Student: The target is a GyrI-like domain-containing protein from Tateyamaria, possibly just one domain of it: MAEVVTLDALVLGGVRRRFPVVERLALIPSAFDALSVLQRRAGILVSGPETALYQIMGDDIEVTVGVPMDEMLPGFERFEIARARALWHRHRGPLAGLPQVYQMLHAEADAQGLTPTGIAREAYRIIAENDAHNVCDVYLDVE

The starting design is a 79-residue minibinder: MFDELFEFIKEFTEEADEIIRGMSVKDRREAIFIITSFVVLFYWEISRLEKSGSPEEAEEAVREYKEGMKEVLEFFKKR

Predicted structure:
């Protein structure tokens, strides 16, 4: 079951890209490639769960991807994410379970009369050799 | 129409899991987020189309998601 939680303000160091939704499939990988380059340059100095924040903006989507970071390392851009409310589910296991998570989050928003803001978030807490042990926090922001 | 997409997204994530299991843990993080971004967009698009989409918009979205998901899987098979 999904829970409504309050998400504290968060500072991400990373990259942000905005794409037309119709071109999303060709362009989204570039945001994650850019972050990967920055992380490789920083080495082990960058830690914490990699977080992706997706914001729907009419016909565009904005992707912010980064890690929690107090002082920006070279190349990392600072993104301040405001305090928010969200429906939350902790997914344990492989990717094949995620479609049901998103289906449940949208259904729960409808059932509780909550209005999604157009923001979704993913924080991969654990990526394990045995993916039955992966942990991803999934959030659907609500008003 | 959306029932077919739901089966396709399930198959997509299952096939993606198989590819990702062939990667080192270091390399999985980027692939996982790219794959999940398609899942996020899929459910947002379906929600929008159910509320306000035309049949033509829905058919176009089905084609775009199927093609995009295949391209993403092929991209990772090459890496």
């Amino acid at each position: 079951m999904a829970e409504v939680v309050t998400l504290d303000a968060l500072v991400l160091g990373g990259v942000r890209r905005r794409f037309p939704v119709v071109e999303r499939l060709a362009l989204i990988p570039s945001a994650f490639d850019a972050l990967s380059v920055l992380q490789r340059r920083a080495g082990i100095l960058v830690s914490g769960p990699e977080t992706a924040l997706y914001q729907i903006m009419g016909d565009d989507i904005e992707v912010t991807v980064g890690v929690p970071m107090d002082e920006m390392l070279p190349g990392f851009e600072r993104f301040e994410i405001a305090r928010a409310r969200a429906l939350w589910h902790r997914h344990r296991g492989p990717l094949a379970g995620l479609p049901q998570v998103y289906q449940m989050l949208h259904a729960e928003a409808d059932a509780q009369g909550l209005t999604p803001t157009g923001i979704a978030r993913e924080a991969y807490r654990i990526i394990a050799e045995n993916d039955a042990h992966n942990v991803c926090d999934v959030y659907l922001d609500v008003e | 129409m959306f029932d077919e997409l739901f089966e396709f997204i399930k198959e997509f994530t299952e096939e993606a899991d198989e590819i990702i299991r062939g990667m080192s843990v270091k390399d999985r993080r980027e692939a996982i987020f790219i794959i999940t971004s398609f899942v996020v967009l899929f459910y947002w698009e379906i929600s929008r189309l159910e509320k306000s989409g035309s049949p033509e918009e829905a058919e176009e979205a089905v084609r775009e998601y199927k093609e995009g998901m295949k391209e993403v899987l092929e991209f990772f098979k090459k890496r």

How does it sit?

Tutor: All structures and binding outcomes here are computational estimates, and none has been measured. The binder's second helix makes most of the contacts. Its F33 lies against target F32, E122 and Y124, its V40 against target Y54 and Y102, and its R29 forms a salt bridge with target E50. The first helix runs past target L95, A96 and P99. This design is our reference until a trial improves on it.

Student: What happens with D17E/R21I?

Tutor: The modelled interface deteriorates sharply. In the binder's first helix, D17 hydrogen-bonds to the backbone of target L95 and A96, and R21 pairs with target D131. The variant sits differently, with E17 over at target V22 and E23, and I21 without a lasting partner. A longer acid and a missing positive charge could each unseat this helix.

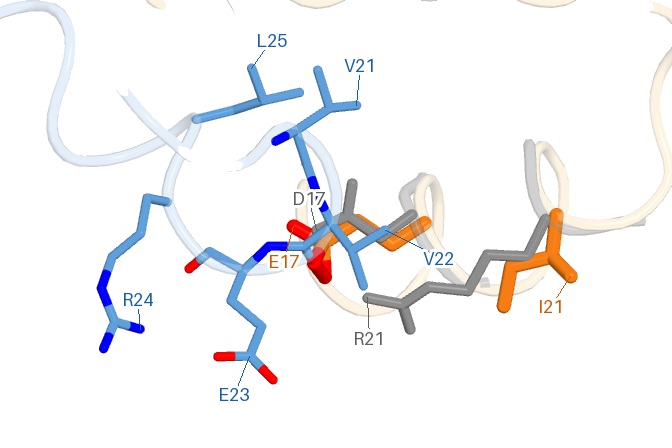
D17E/R21I near target V22 and E23, with old side chains in gray, new ones in orange and target residues in blue. Each close-up shows one of several predicted models, with close polar atoms joined by dashes; the text goes by what most predictions agree on, which may be fewer bonds.

Student: And R28K/F33E/W44F, all in the second helix?

Tutor: The modelled interface deteriorates, and again the binder lies in another orientation. K28 pairs with target D59, where arginine held the backbone of target A128 and E129. E33 leaves the phenylalanine's largely aromatic surroundings to hydrogen-bond with target H106, while F44 moves from target I56 to the area around target F32. With so much rearranged, no single change can be blamed.

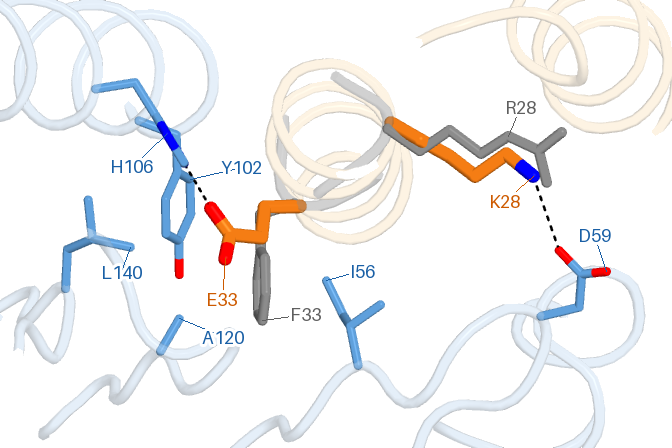
F33E and R28K, with target I56, D59, Y102 and H106.

Student: How does D17E/F38L fare?

Tutor: It brings a large deterioration in the modelled interface. In the altered pose, E17 trades the aspartate's backbone hydrogen bonds for contact with target V22, and binder position 38 goes from target L25 to P99. Both variants with E17 move, which suggests that its extra length matters, though it is never tried alone.

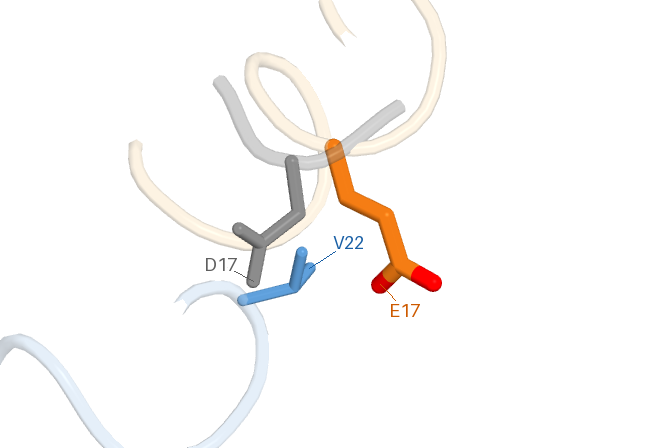
D17E beside target V22.

Student: What about E14Q/I20L in the first helix?

Tutor: The modelled interface deteriorates. Binder E14 and I20 only graze target A96 and L95, respectively. Afterwards Q14 has no regular partner and L20 rests on target A96. The binder slides, and its D17 loses the hydrogen bond to target L95, so even peripheral residues seem able to influence how this helix sits.

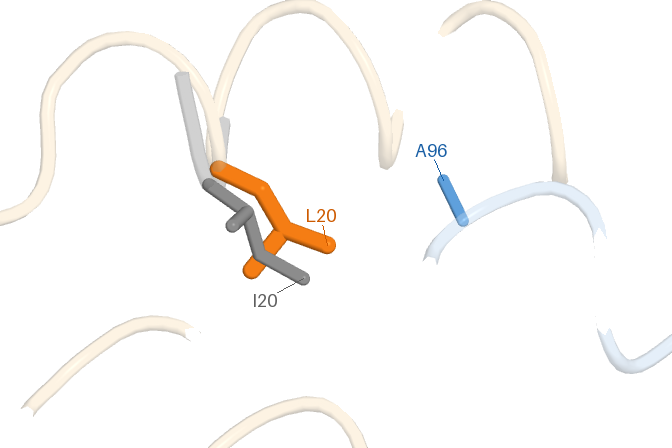
I20L next to target A96.

Student: What does R21Y/E30F/I32V do?

Tutor: The modelled interface deteriorates badly, and the binder cannot be placed with confidence. In the reference, binder R21 pairs with target D131, E30 hydrogen-bonds to the backbone of target D33, and I32 fits against target L95, Y124 and I127. Replacing two charges with rings while shrinking a hydrophobic contact may disturb too much, but there are no reliable new contacts to check.

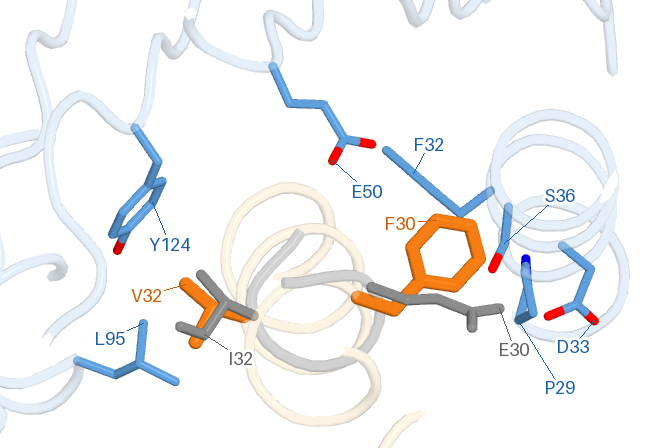
E30F and I32V overlaid on the reference pose, near target F32, D33, L95 and Y124.

Student: How about F38Y/R79N?

Tutor: Here the modelled interface deteriorates. Y38 keeps the phenylalanine's contact with target L25 and adds a hydrogen bond to its backbone. At the binder's tail, however, N79 cannot replace the salt bridge from R79 to target D33, and binder E30 loses its packing on target F32 and D33. Those losses may outweigh the new bond.

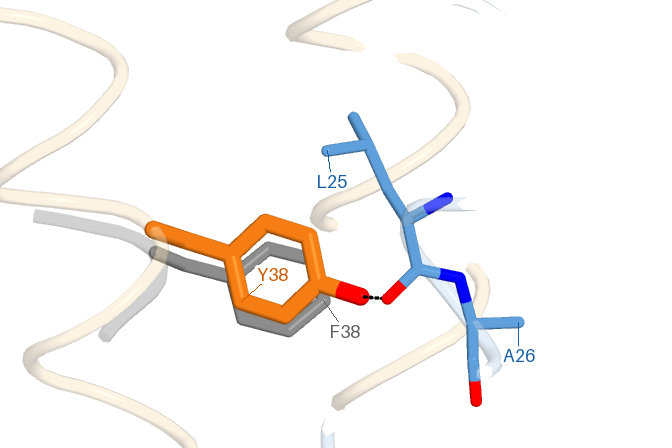
F38Y beside target L25 and A26.

Student: What comes of I34V/Y43F?

Tutor: The modelled interface improves, and this becomes the reference. Both changes trim the second helix. V34 still touches target P29 and F32. F43 gives up tyrosine's hydrogen bond to the backbone of target P99 but keeps its packing on target P99, Y102 and Q103. Binder F6 now settles against target P99, Q100 and Q103. Slightly smaller side chains may allow a closer fit, though the credit belongs to the pair.

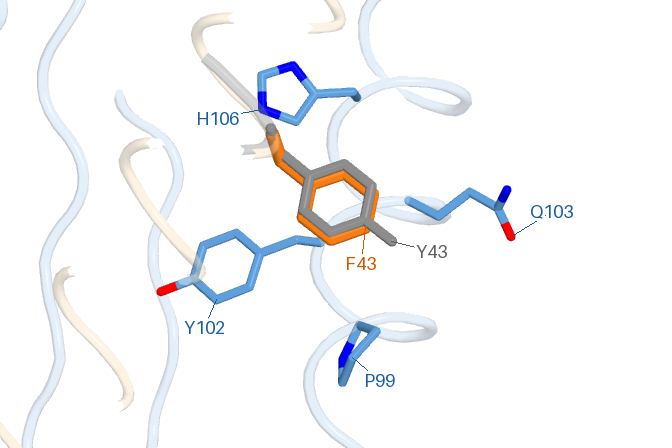
Y43F among target P99, Y102, Q103 and H106.

Student: What is the result of F6Y/I9V/A16L?

Tutor: The modelled interface is essentially unchanged, so the reference stays. Along the first helix, Y6 keeps only target Q103, while V9 extends from target P99 to Q100 and Q103. L16 reaches target A96, where alanine just brushed target L95. The binder shifts, apparently exchanging one set of contacts for a comparable one.

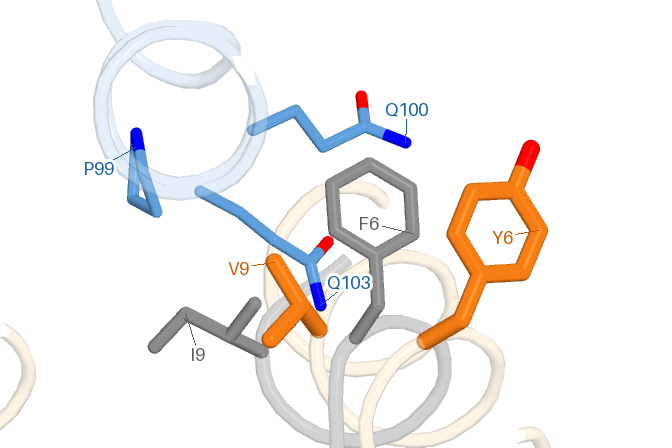
I9V and F6Y, with target P99, Q100 and Q103.

Student: And D17K/F33A/F75Y?

Tutor: The modelled interface deteriorates greatly, leaving no trustworthy placement. Lysine reverses the charge at binder position 17 and cannot accept the backbone hydrogen bonds that aspartate does. Alanine removes the ring lying against target F32, E122 and Y124. Binder F75, in the third helix, has no persistent target contact to lose. The first two changes are the likelier causes, but this trial cannot separate them.

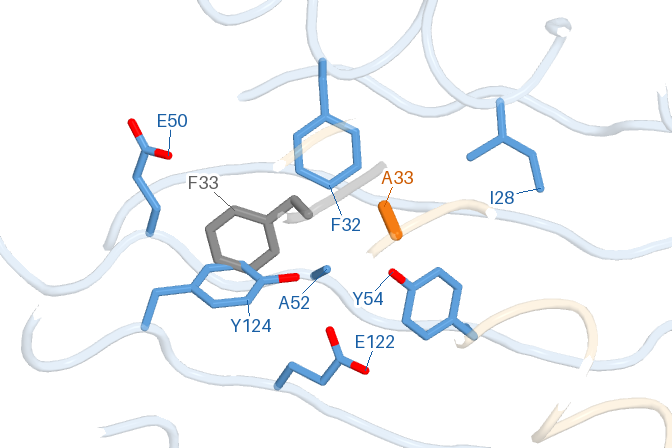
F33A, with target F32, E50, A52, E122 and Y124.

Student: What happens with R29K/F38M/V40L?

Tutor: A steep deterioration of the modelled interface follows. K29 preserves the salt bridge to target E50 but swaps target I127 for F32. M38 moves from target L25 to R24, and L40 adds target A120 to its neighbours Y54 and Y102. The binder shifts, and its F6 comes away from target P99 and Q100. These exchanges hardly explain so large a loss.

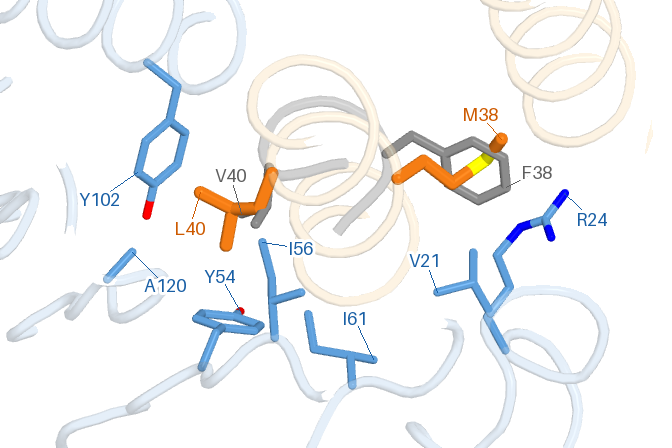
V40L and F38M near target R24, Y54, Y102 and A120.

Student: How does D17Q/F33A turn out?

Tutor: The modelled interface deteriorates markedly. In a shifted pose, Q17 touches target P94 and A96 without aspartate's backbone hydrogen bonds, and A33 retains only target F32 from the ring's broad patch. Every replacement of binder D17 so far accompanies a large loss, hinting that a short acid suits this spot, but the contribution of F33A is unresolved.

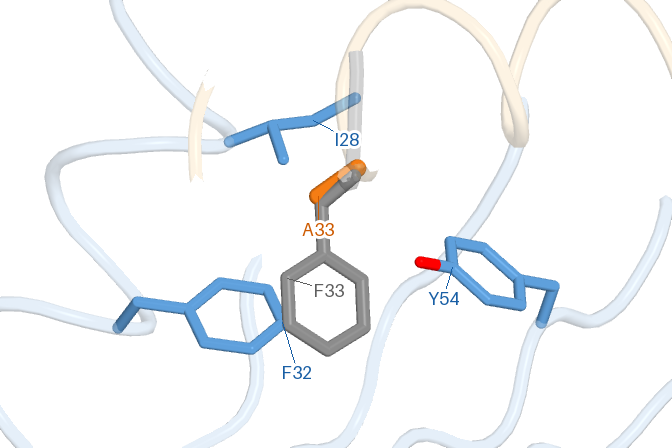
F33A with target I28, F32 and Y54.

Student: What about T13S/W44Y?

Tutor: With these the modelled interface improves, and both carry forward. Binder T13 rests on target L95 and P99, whereas the smaller S13 hydrogen-bonds to the backbone of target A96 and touches target Q100. Y44 keeps tryptophan's contacts with target I56, P116 and G118 and adds T117. The binder shifts, plausibly because a compact hydroxyl and a narrower ring fit these two patches better.

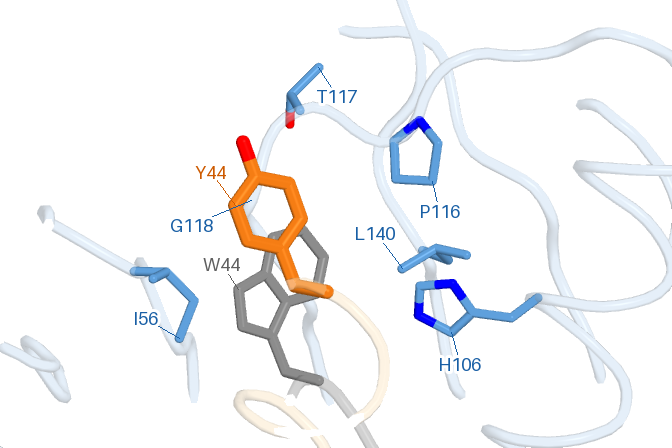
W44Y against target I56, P116, T117 and G118.

Student: And F33A/L41E/E60K?

Tutor: The modelled interface improves, making this the reference. Binder L41 lies against target V21 and I56, and E41 keeps I56 while forming a salt bridge with target R24. A33 again touches only target F32, giving up target A52, Y54, V63 and V65, but binder T36 regains a hydrogen bond to target E122. Position 60, in the third helix, has no stable target contact before or after. The new charge pair is a plausible source of the gain, though it is not isolated.

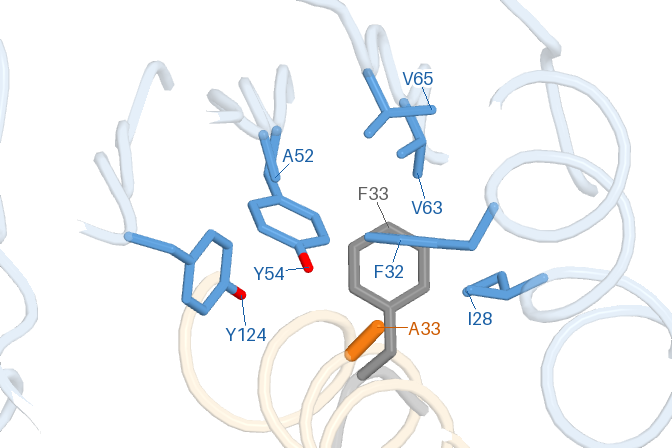
F33A with target F32, A52, Y54, V63 and V65.

Student: What does F6Y/V40I give?

Tutor: The modelled interface holds about level, and neither change is kept. Y6 rests more fully on target Q103 than phenylalanine does, and I40 adds target Y54 to valine's contacts with target I56, Y102 and A120. Binder F2 gains contacts, but binder T36 loses its hydrogen bond to target E122, so the gains and losses may cancel.

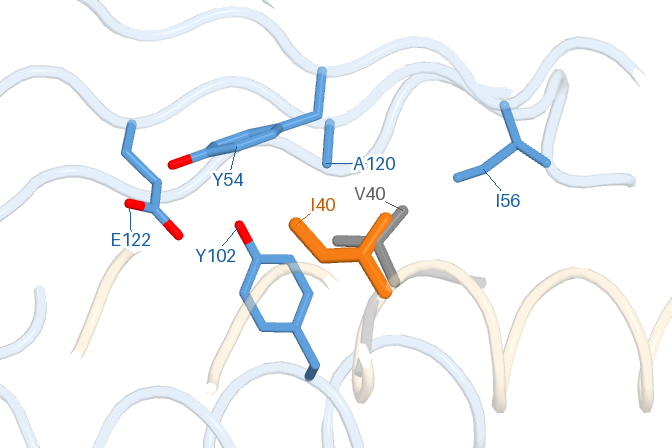
V40I among target Y54, I56, Y102 and A120.

Student: How does S37A/F43I do?

Tutor: The modelled interface deteriorates severely. Binder S37 has a backbone hydrogen bond to target R24 and touches target I61, while A37 touches target Y54 instead. I43 keeps the same target neighbours, Y102, Q103 and H106, though a branched chain may cover them less well than a flat ring. Binder R28 also loses its hold on target A128 and D131, suggesting that the disturbance spreads along the helix.

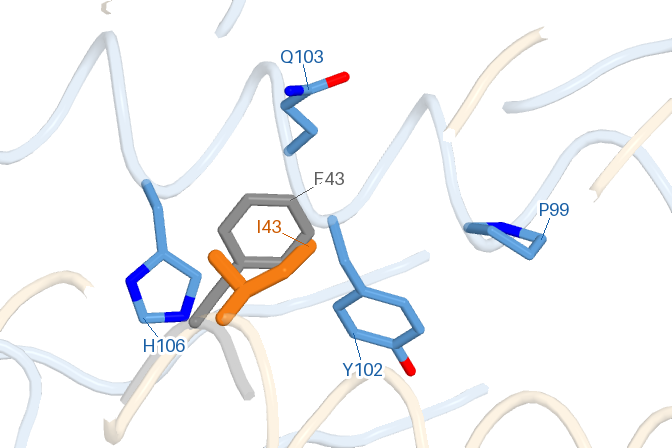
F43I beside target P99, Y102, Q103 and H106.

Student: What about A33D/E41D?

Tutor: This pair makes the modelled interface deteriorate sharply, with a shifted pose. Binder position 33 leaves target F32 to hydrogen-bond with target H106, and position 41 leaves target R24 and I56 for L95. Aspartate may be too short to sustain the salt bridge. Both acids tried at binder position 33 end up at target H106, which suggests that a negative charge is unwelcome beside target F32.

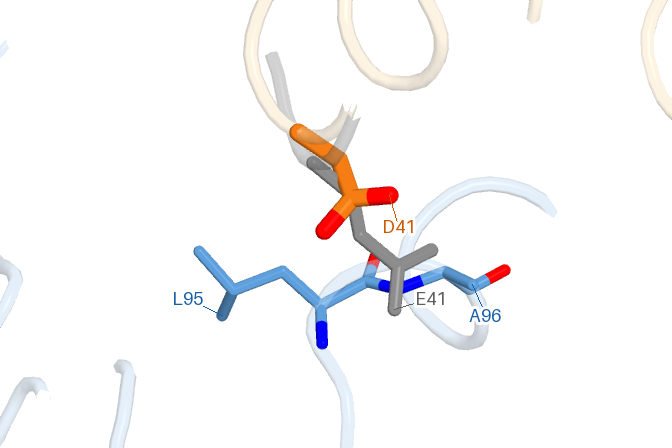
E41D near target L95 and A96.

Student: And F6Y/T36S?

Tutor: The modelled interface shows no real change, so the reference stands. Binder position 6 only skims target Q103 with either ring. S36 keeps threonine's hydrogen bond to target E122 and its contact with target Y54 but loses target Y102, while binder F2 gains contacts. The hydroxyl seems more useful here than the methyl group.

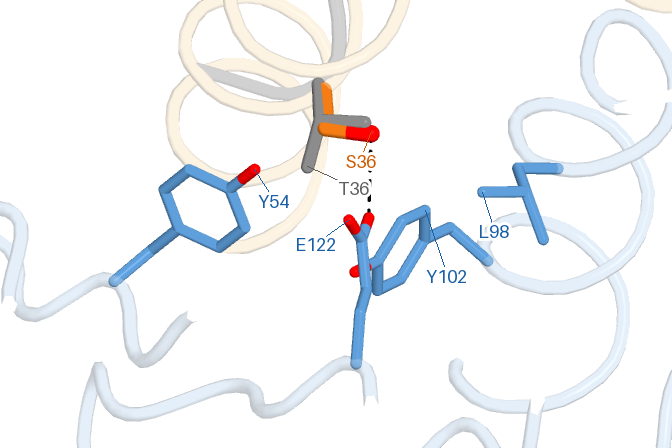
T36S with target Y54, Y102 and E122.

Student: Which design is best overall?

Tutor: The one carrying T13S/F33A/I34V/L41E/Y43F/W44Y/E60K, whose confidently modelled interface is greatly improved over the start: MFDELFEFIKEFSEEADEIIRGMSVKDRREAIAVITSFVVEFFYEISRLEKSGSPEEAEKAVREYKEGMKEVLEFFKKR

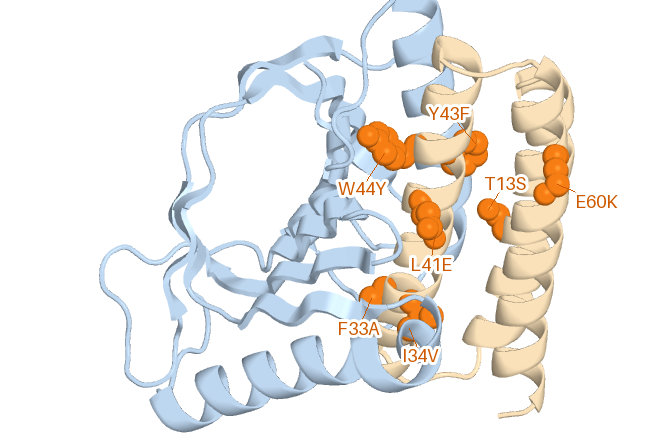
The final complex, with the target in pale blue, the binder in pale orange and side chains that differ from the start as orange spheres.

Student: What does this target want from a binder?

Tutor: The predictions favor a helix that combines modest hydrophobic side chains with well-placed polar ones. On the binder, that means valine at 34 against target P29, valine or isoleucine at 40 against target I56 and Y102, phenylalanine at 43 beside target Y102 and Q103, and tyrosine at 44 by target P116. Alanine can suffice at 33. They favor glutamate at 41 for target R24, arginines at 28 and 29 for target D131 and E50, and a hydroxyl at 36 for target E122. Serine stays at 37 and phenylalanine at 38, while the first helix offers S13 and D17 to target A96.

They disfavor acids at binder position 33, a shorter acid at 41, isoleucine at 43 and replacements of D17, R21 or F38. Since every trial combines changes, these preferences are inferences, best trusted in the combinations where they appear.